# Mutating a minibinder against a CP4-like integrase

Target, a CP4-like integrase from Enterobacteriaceae (possibly a single domain): MKLNARQVDTAKPREKAYQLADGAGLYLEVVPSGSRYWRMKYRFNGKEKRMAFGVYPAVSLAQARALRNKAKKKLAEGIDPSFAKK

Starting minibinder, 91 residues: DEEEDEVEEAIEMFLMAYDTFREWRKKYGEYMRRLGRFDDEFEDRVRNFARRIERLGVENVSPEELRQARIYMEQVDLFFAEIAKIIKEDQ

Predicted starting complex, target first:
């Protein structure tokens, strides 16, 4: 189920880091300090990988989705998006 | 292999967090300096470390440098958590 802005804004820290999925590999990671990070889980050349897009609220839900879409486009081109960021 | 990928992912996470830390330091630095935890000396240490990692390359990071990056990441996490409170209170 896709996230909404309220779920992101009201996510509370727990004893351990946890993840809230938005779909298509994008998730919000909430760490025990309360910081919230946008990450994407994906596969490249048979390996499962993860990359980071930014810190909420500096990166909004809409911006994180745009970054995920850009990364998925590079994957479709056969390019590892974590490698292509520079 | 998996261990090398995990190291690279952790270092990339730290470098991404450092970029945000730098921007928020400009915006919110006076508030955090008054709290005494995130002074100019701390900022200098994190900046110098991040620059060293950038020069080395993510794939060349040693176990000691990974350990140091995780320590800095925990402290930067606390900075982000405090700034999020300030942003919310200004709403």
């Amino acid at each position: 189920m896709k996230l909404n802005a309220r779920q992101v804004d009201t996510a509370k820290p727990r004893e351990k880091a946890y993840q809230l999925a938005d779909g298509a590999g994008l998730y919000l990671e909430v760490v025990p300090s309360g910081s919230r990070y946008w990450r994407m889980k994906y596969r490249f050349n048979g390996k499962e990988k993860r990359m980071a897009f930014g810190v909420y609220p500096a990166v909004s839900l809409a911006q994180a989705r745009a970054l995920r879409n850009k990364a998925k486009k590079k994957l479709a081109e056969g390019i590892d998006p974590s490698f292509a960021k520079k | 292999d998996e261990e090398e990928d995990e190291v690279e992912e952790a270092i990339e996470m730290f470098l991404m967090a450092y970029d945000t830390f730098r921007e928020w330091r400009k915006k919110y630095g006076e508030y955090m300096r008054r709290l005494g935890r995130f002074d100019d000396e701390f900022e200098d240490r994190v900046r110098n470390f991040a620059r060293r990692i950038e020069r080395l390359g993510v794939e060349n990071v040693s176990p000691e440098e990974l350990r140091q990056a995780r320590i800095y990441m925990e402290q930067v996490d606390l900075f982000f958590a405090e700034i999020a409170k300030i942003i919310k209170e200004d709403q």

The site spanned several target strands and their neighboring loops. The binder's first helix ran from the target's basic K47 and R50, across Y37 and A52, to a largely nonpolar loop carrying V55, P57 and A58. Its third helix met the target's S33, S35, Y37 and V55.

Nobody measured binding here: every structure and outcome came from computational prediction. Each mutant was built on the current lead, the best design up to that point.

Mutant 1. L78Q+A84Q changed two residues in the third helix that only grazed the target, L78 at S33 and A84 at R36. The mutant was predicted to be a better binder than the starting design and became the current lead. Q78 remained marginal, while Q84 hydrogen-bonded to target R36 and rested against P57. Binder D5 lost its salt bridge to target K47. The longer, polar side chain at 84 seemed the likelier contributor, though neither mutation was tried alone.

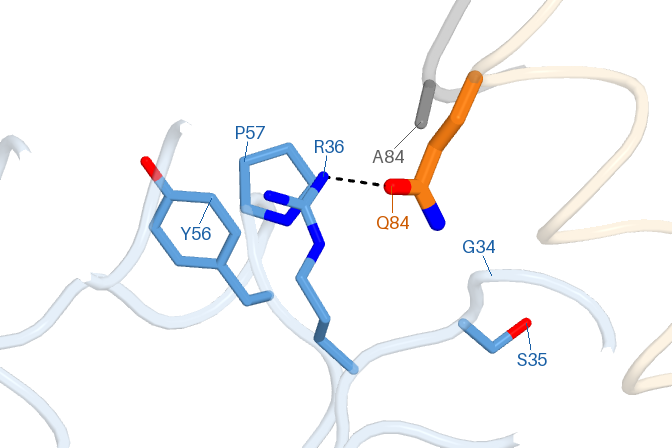
A84Q beside target R36 and P57, with the old side chain in gray, the new one in orange and target residues in blue. Dashes in these pictures mark polar contacts in a single prediction; only those that persist from model to model count as bonds in the text.

Mutant 2. D77F replaced an aspartate that hydrogen-bonded to target S33, S35 and Y37. With this mutation in the current lead, predicted binding was greatly weakened. The binder could no longer be placed reliably, perhaps because a phenyl ring needed more room than this spot offered.

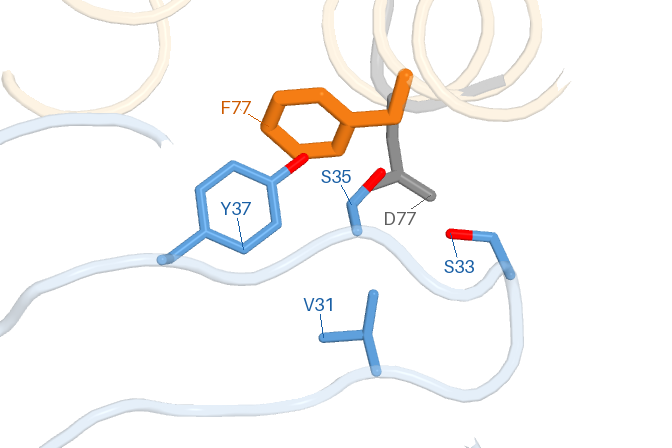
D77F laid onto the earlier pose, near target S33, S35 and Y37.

Mutant 3. E9R reversed the charge of a first-helix glutamate that formed a salt bridge with target R50 and a hydrogen bond to its backbone. The computed verdict was a probable large impairment. No convincing complex emerged, as might be expected from setting a positive side chain against a positive patch.

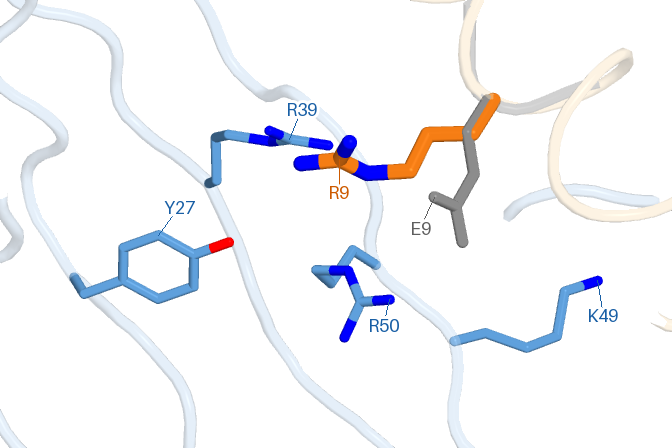
E9R laid onto the earlier pose, near target R39, K49 and R50.

Mutant 4. A81N put an amide where a third-helix alanine leaned on target S33. Binding was expected to weaken. N81 kept that contact and added a hydrogen bond to the serine's backbone, and binder D5 regained its salt bridge to target K47. These gains did not explain the result, and showed that extra polar contacts need not improve a design.

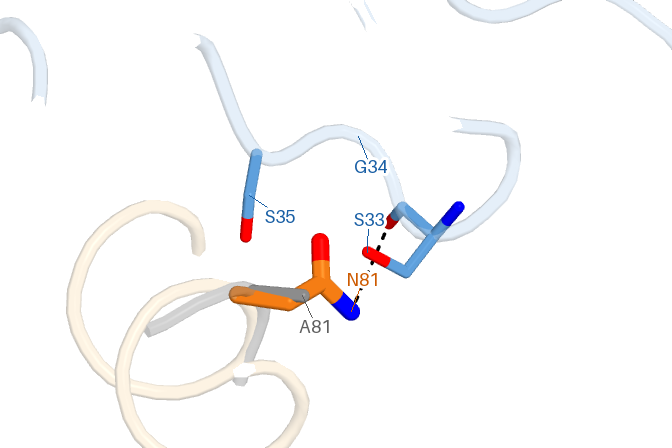
A81N beside target S33, G34 and S35.

Mutant 5. T20M swapped a first-helix threonine resting on target V55 for a long, flexible methionine. The mutant was predicted to bind far worse. Its placement on the target was too uncertain to reveal why.

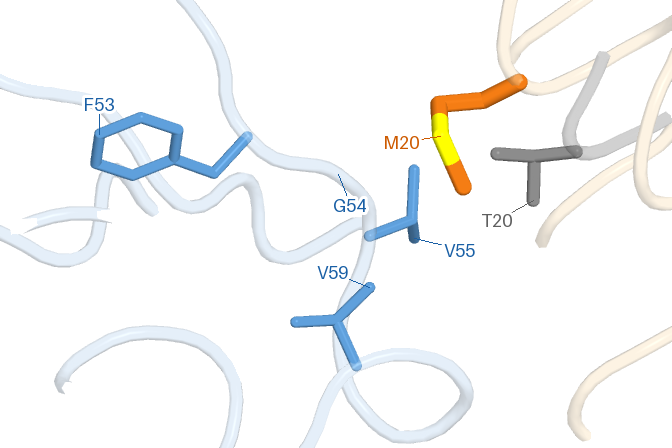
T20M with target F53, G54, V55 and V59.

Mutant 6. D77A removed the carboxylate from the residue hydrogen-bonded to target S33, S35 and Y37. The mutant was modelled as a better binder and became the current lead. A77 only brushed target S35, Y37 and V55, and the binder shifted. Its E9 gained a salt bridge to target R39 and contact with M51, giving up the hydrogen bond to R50's backbone, while its M16 left target Y37 and G54. A small, neutral residue may have let the helices settle better while avoiding the cost of burying a charge.

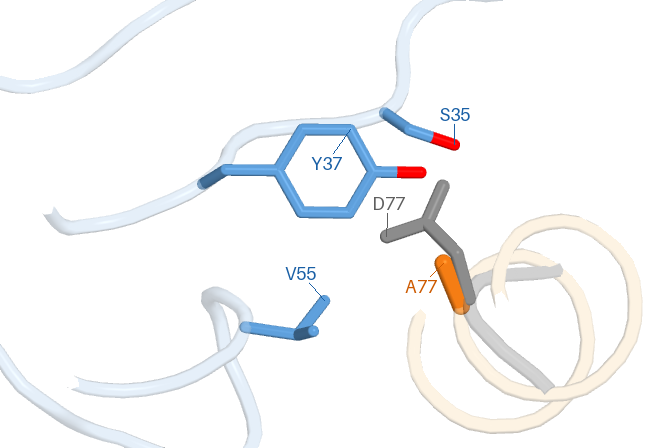
D77A near target S35, Y37 and V55, with the old binder laid onto the new pose.

Mutant 7. F80Y added a hydroxyl to the third-helix ring that lay against target V55, P57 and A58. When it was introduced, predicted binding fell sharply, and no dependable pose remained. The hydroxyl may have crowded this nonpolar loop or been buried without a hydrogen-bonding partner.

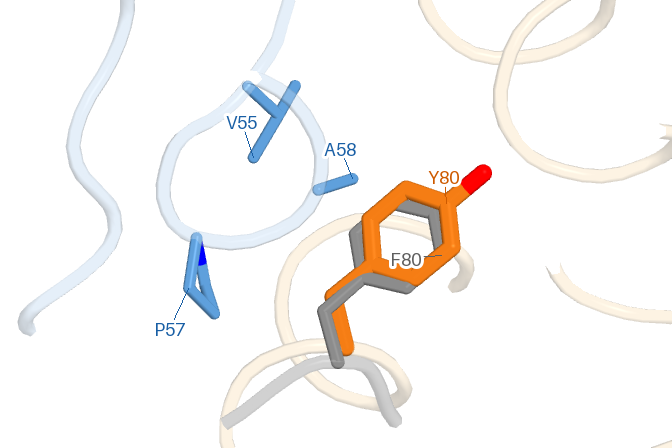
F80Y beside target V55, P57 and A58.

Mutant 8. E8R reversed the charge of a first-helix glutamate that formed a salt bridge with target K86. The prediction was a probable improvement, and the mutation was carried forward. R8 lay against target F83 instead. Arginine's long chain and flat, charged tip both suit aromatic rings, which may have been worth more than the original ion pair.

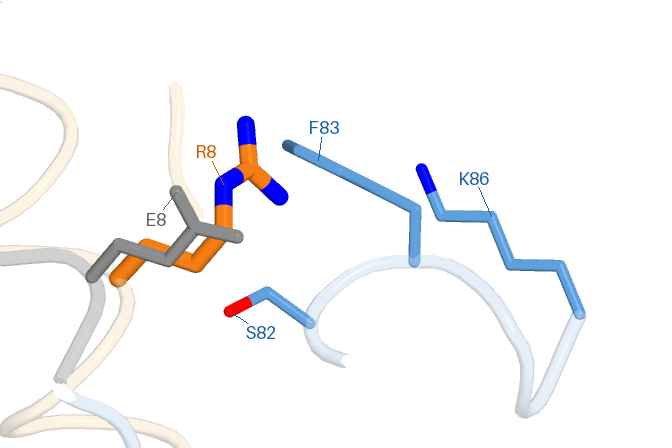
E8R with target S82, F83 and K86.

Mutant 9. M16I introduced a branched side chain where a first-helix methionine touched target A52 and F53. Binding was expected to persist about unchanged, and the current lead stayed. I16 touched the same two residues, suggesting that either hydrophobic side chain could cover this stretch of strand.

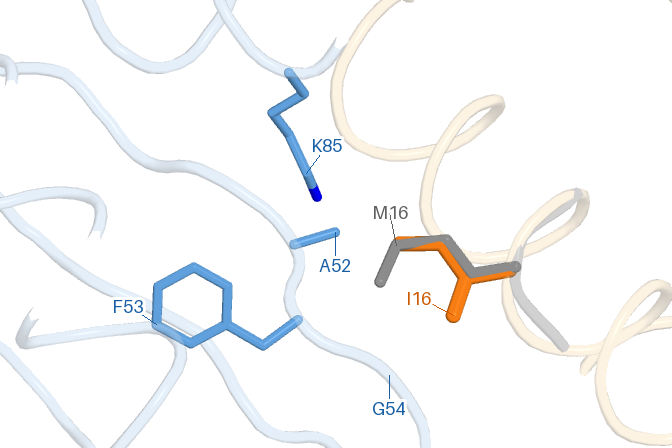
M16I beside target A52, F53 and G54.

Mutant 10. W24M replaced the first-helix tryptophan covering target P57 and A58. The mutant was predicted to bind much worse, with no trustworthy arrangement on the target. Aromatic faces stack well against proline, and a narrow methionine probably could not supply the same broad, rigid surface.

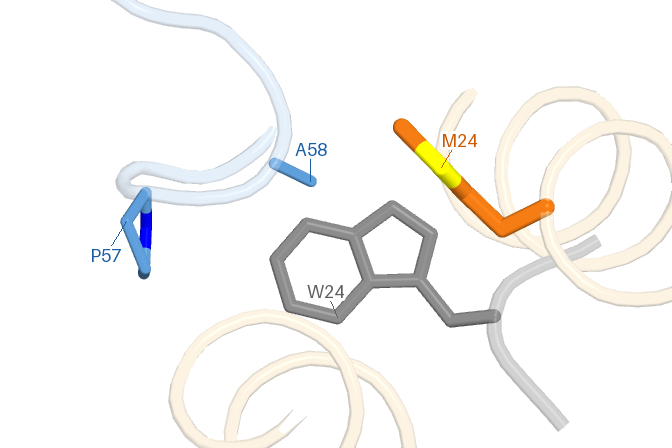
W24M next to target P57 and A58.

Mutant 11. R8V+A77W changed both the arginine on target F83 and the alanine skimming target S35, Y37 and V55. The mutant was computed to be a far worse binder than the current lead, and its position was unresolved. Crowding at 77 would fit the D77F result, but losing the arginine could also have mattered.

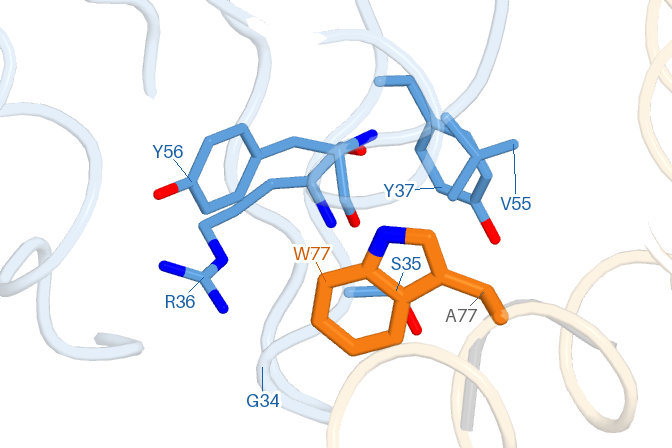
A77W laid onto the earlier pose, near target S35, Y37 and V55.

Mutant 12. E9R+K88N altered two charged binder residues: E9, which formed salt bridges with target R39 and R50, and K88, which paired with target D9. With both mutations introduced, modelled binding was severely weakened. No reliable complex was found. E9R alone had been damaging in an earlier lead, so charge repulsion was a plausible cause, and the effect of K88N remained unknown.

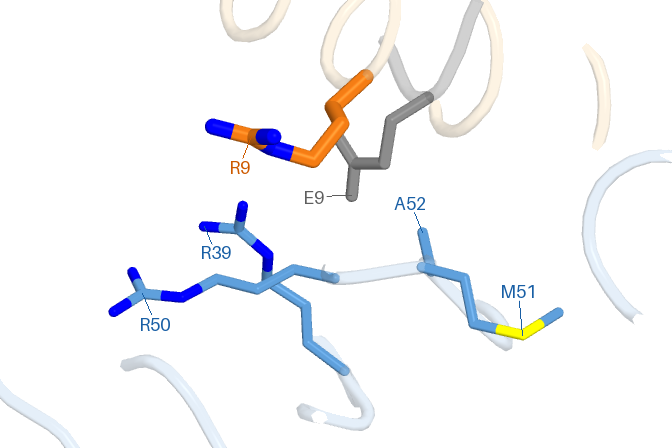
E9R among target R39, R50, M51 and A52.

Mutant 13. E2K+E9Y replaced two binder glutamates, one just reaching target K47 and the other bridging target R39 and R50. The computed outcome was a probable major impairment. K2 made no lasting contact. Y9 hydrogen-bonded to target R39 and touched M51 and A52, but both salt bridges were gone. Binder M13 also lost contact with target R39, and binder Q84 lost a hydrogen bond it had by then formed with target D9. The missing charge at position 9 was the likeliest cause, although E2K could not be excluded.

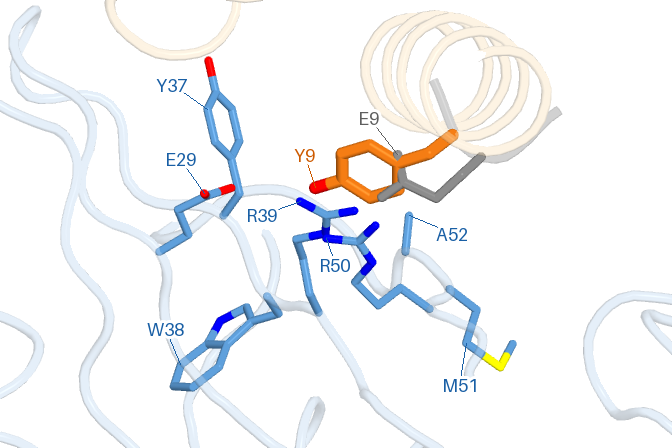
E9Y with target R39, R50, M51 and A52.

Mutant 14. E6S+F80Y changed a glutamate with no consistent target contact and the phenylalanine on target V55, P57 and A58. The binder's hold was expected to weaken greatly. As with F80Y alone, no credible pose emerged, which again pointed toward the added hydroxyl.

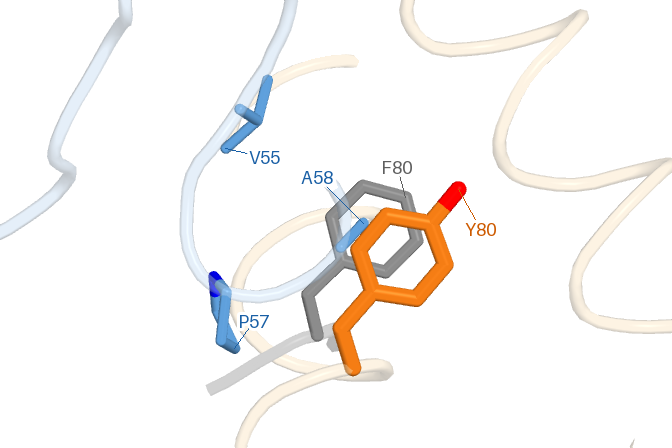
F80Y at the target loop containing V55, P57 and A58.

Mutant 15. F80L exchanged that same ring on the target loop for a smaller aliphatic group. The mutant was predicted to bind far worse. L80 scarcely reached target V55 and A58, and although binder A77 gained contact with V55, binder Q84 lost its hydrogen bond to target D9. Hydrophobicity alone was apparently insufficient without phenylalanine's reach and flat shape.

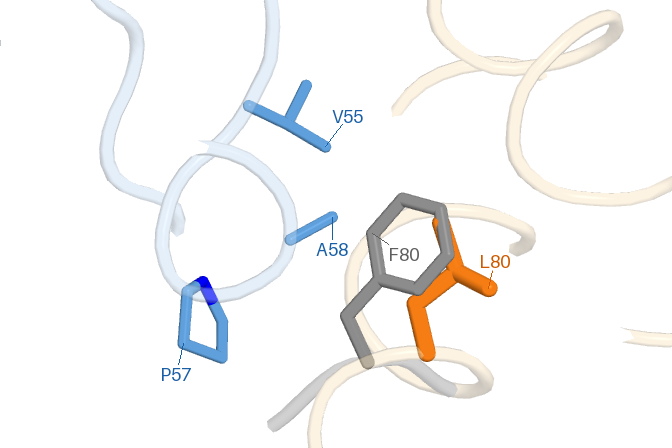
F80L beside target V55, P57 and A58.

Mutant 16. M16I+T20Y changed residues a helical turn apart, the methionine on target A52 and F53 and the threonine that now touched target A58. The mutant was predicted to be a better binder and became the current lead. Both positions kept their partners, while I16 added target G54 and Y20 added target V59. Since M16I alone had been neutral in the same lead, the gain probably came from the tyrosine covering more of the loop, alone or in concert with the isoleucine.

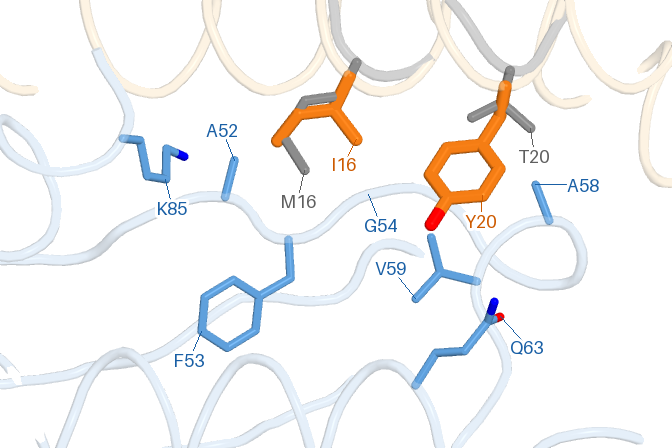
M16I+T20Y along target A52, F53, G54, A58 and V59.

Mutant 17. Y20S+F80L removed two binder rings, one on target A58 and V59 and the other on V55, P57 and A58. When the pair was introduced, predicted binding weakened. Both smaller residues made only glancing contact with the loop. Binder E9 also lost its packing against target R39, and binder Q84 its hydrogen bond to target D9. Reduced coverage of the loop was the likely cost, though the two effects could not be separated.

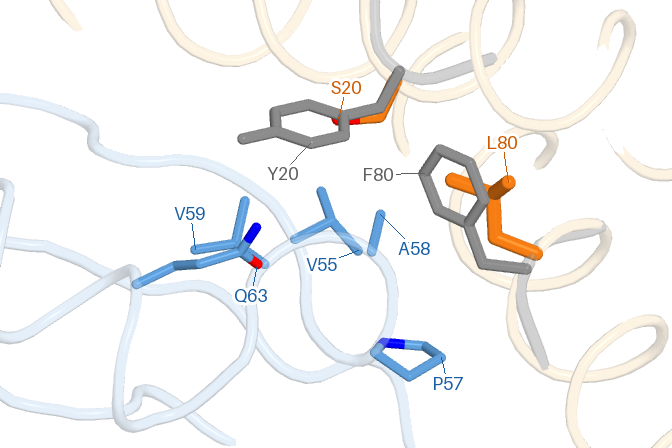
Y20S+F80L near target V55, P57, A58 and V59.

Mutant 18. E74D+E89A shortened two third-helix glutamates. E74 hydrogen-bonded to target S33, S35 and Y37, while E89 had no regular partner on the target. The prediction was a probable wash, so the current lead stayed. D74 kept the bonds to both serines but lost the one to Y37, and A89 remained unengaged. The shorter acid apparently did enough of the same job.

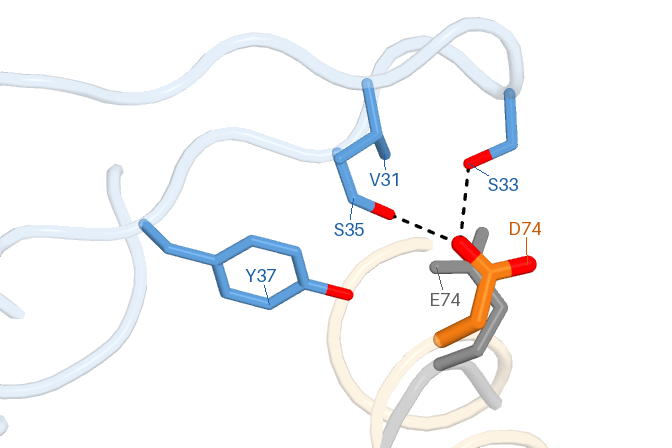
E74D beside target S33, S35 and Y37.

The best design overall was mutant 16, which carried E8R+M16I+T20Y+D77A+L78Q+A84Q. It was predicted to bind far better than the starting design, with a confidently modelled interface.

Final sequence: DEEEDEVREAIEMFLIAYDYFREWRKKYGEYMRRLGRFDDEFEDRVRNFARRIERLGVENVSPEELRQARIYMEQVAQFFAEIQKIIKEDQ

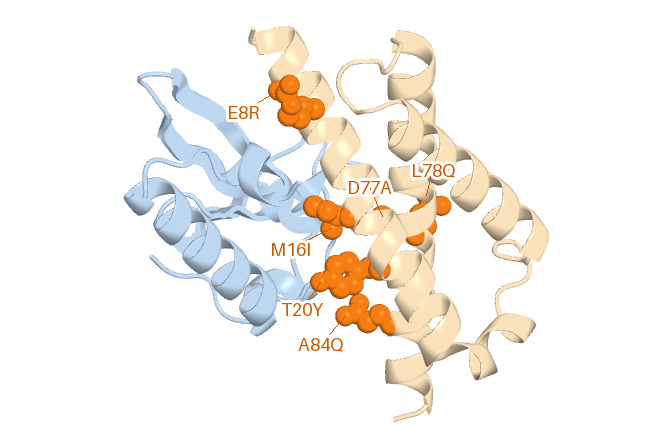
The whole final complex, with the target in pale blue, the binder in pale orange and side chains that differ from the start as orange spheres.

The predictions favored a binder that covered the target's V55 to V59 loop with aromatic rings. Binder F80 and W24 tolerated none of the replacements tried, and Y20 appeared to extend that cover. Along the target's strands, methionine or isoleucine served at binder position 16. Binder M13 and M73 lay against target Y37, though neither was ever mutated.

Among polar contacts, the predictions most clearly favored glutamate at binder position 9, facing target R39 and R50. They also preferred arginine at 8, beside target F83, and accepted either acid at 74, beside target S33 and S35. Binder Q84 and K88 both engaged target D9, but their individual value was not isolated. Alanine was the best residue tried at 77 and 81, even though alternatives made more hydrogen bonds.

The choices to avoid, on these predictions, were reversing or probably even removing the charge at 9, putting a bulky ring at 77, placing methionine at 20 or 24, and trading the phenylalanine at 80 for either tyrosine or leucine.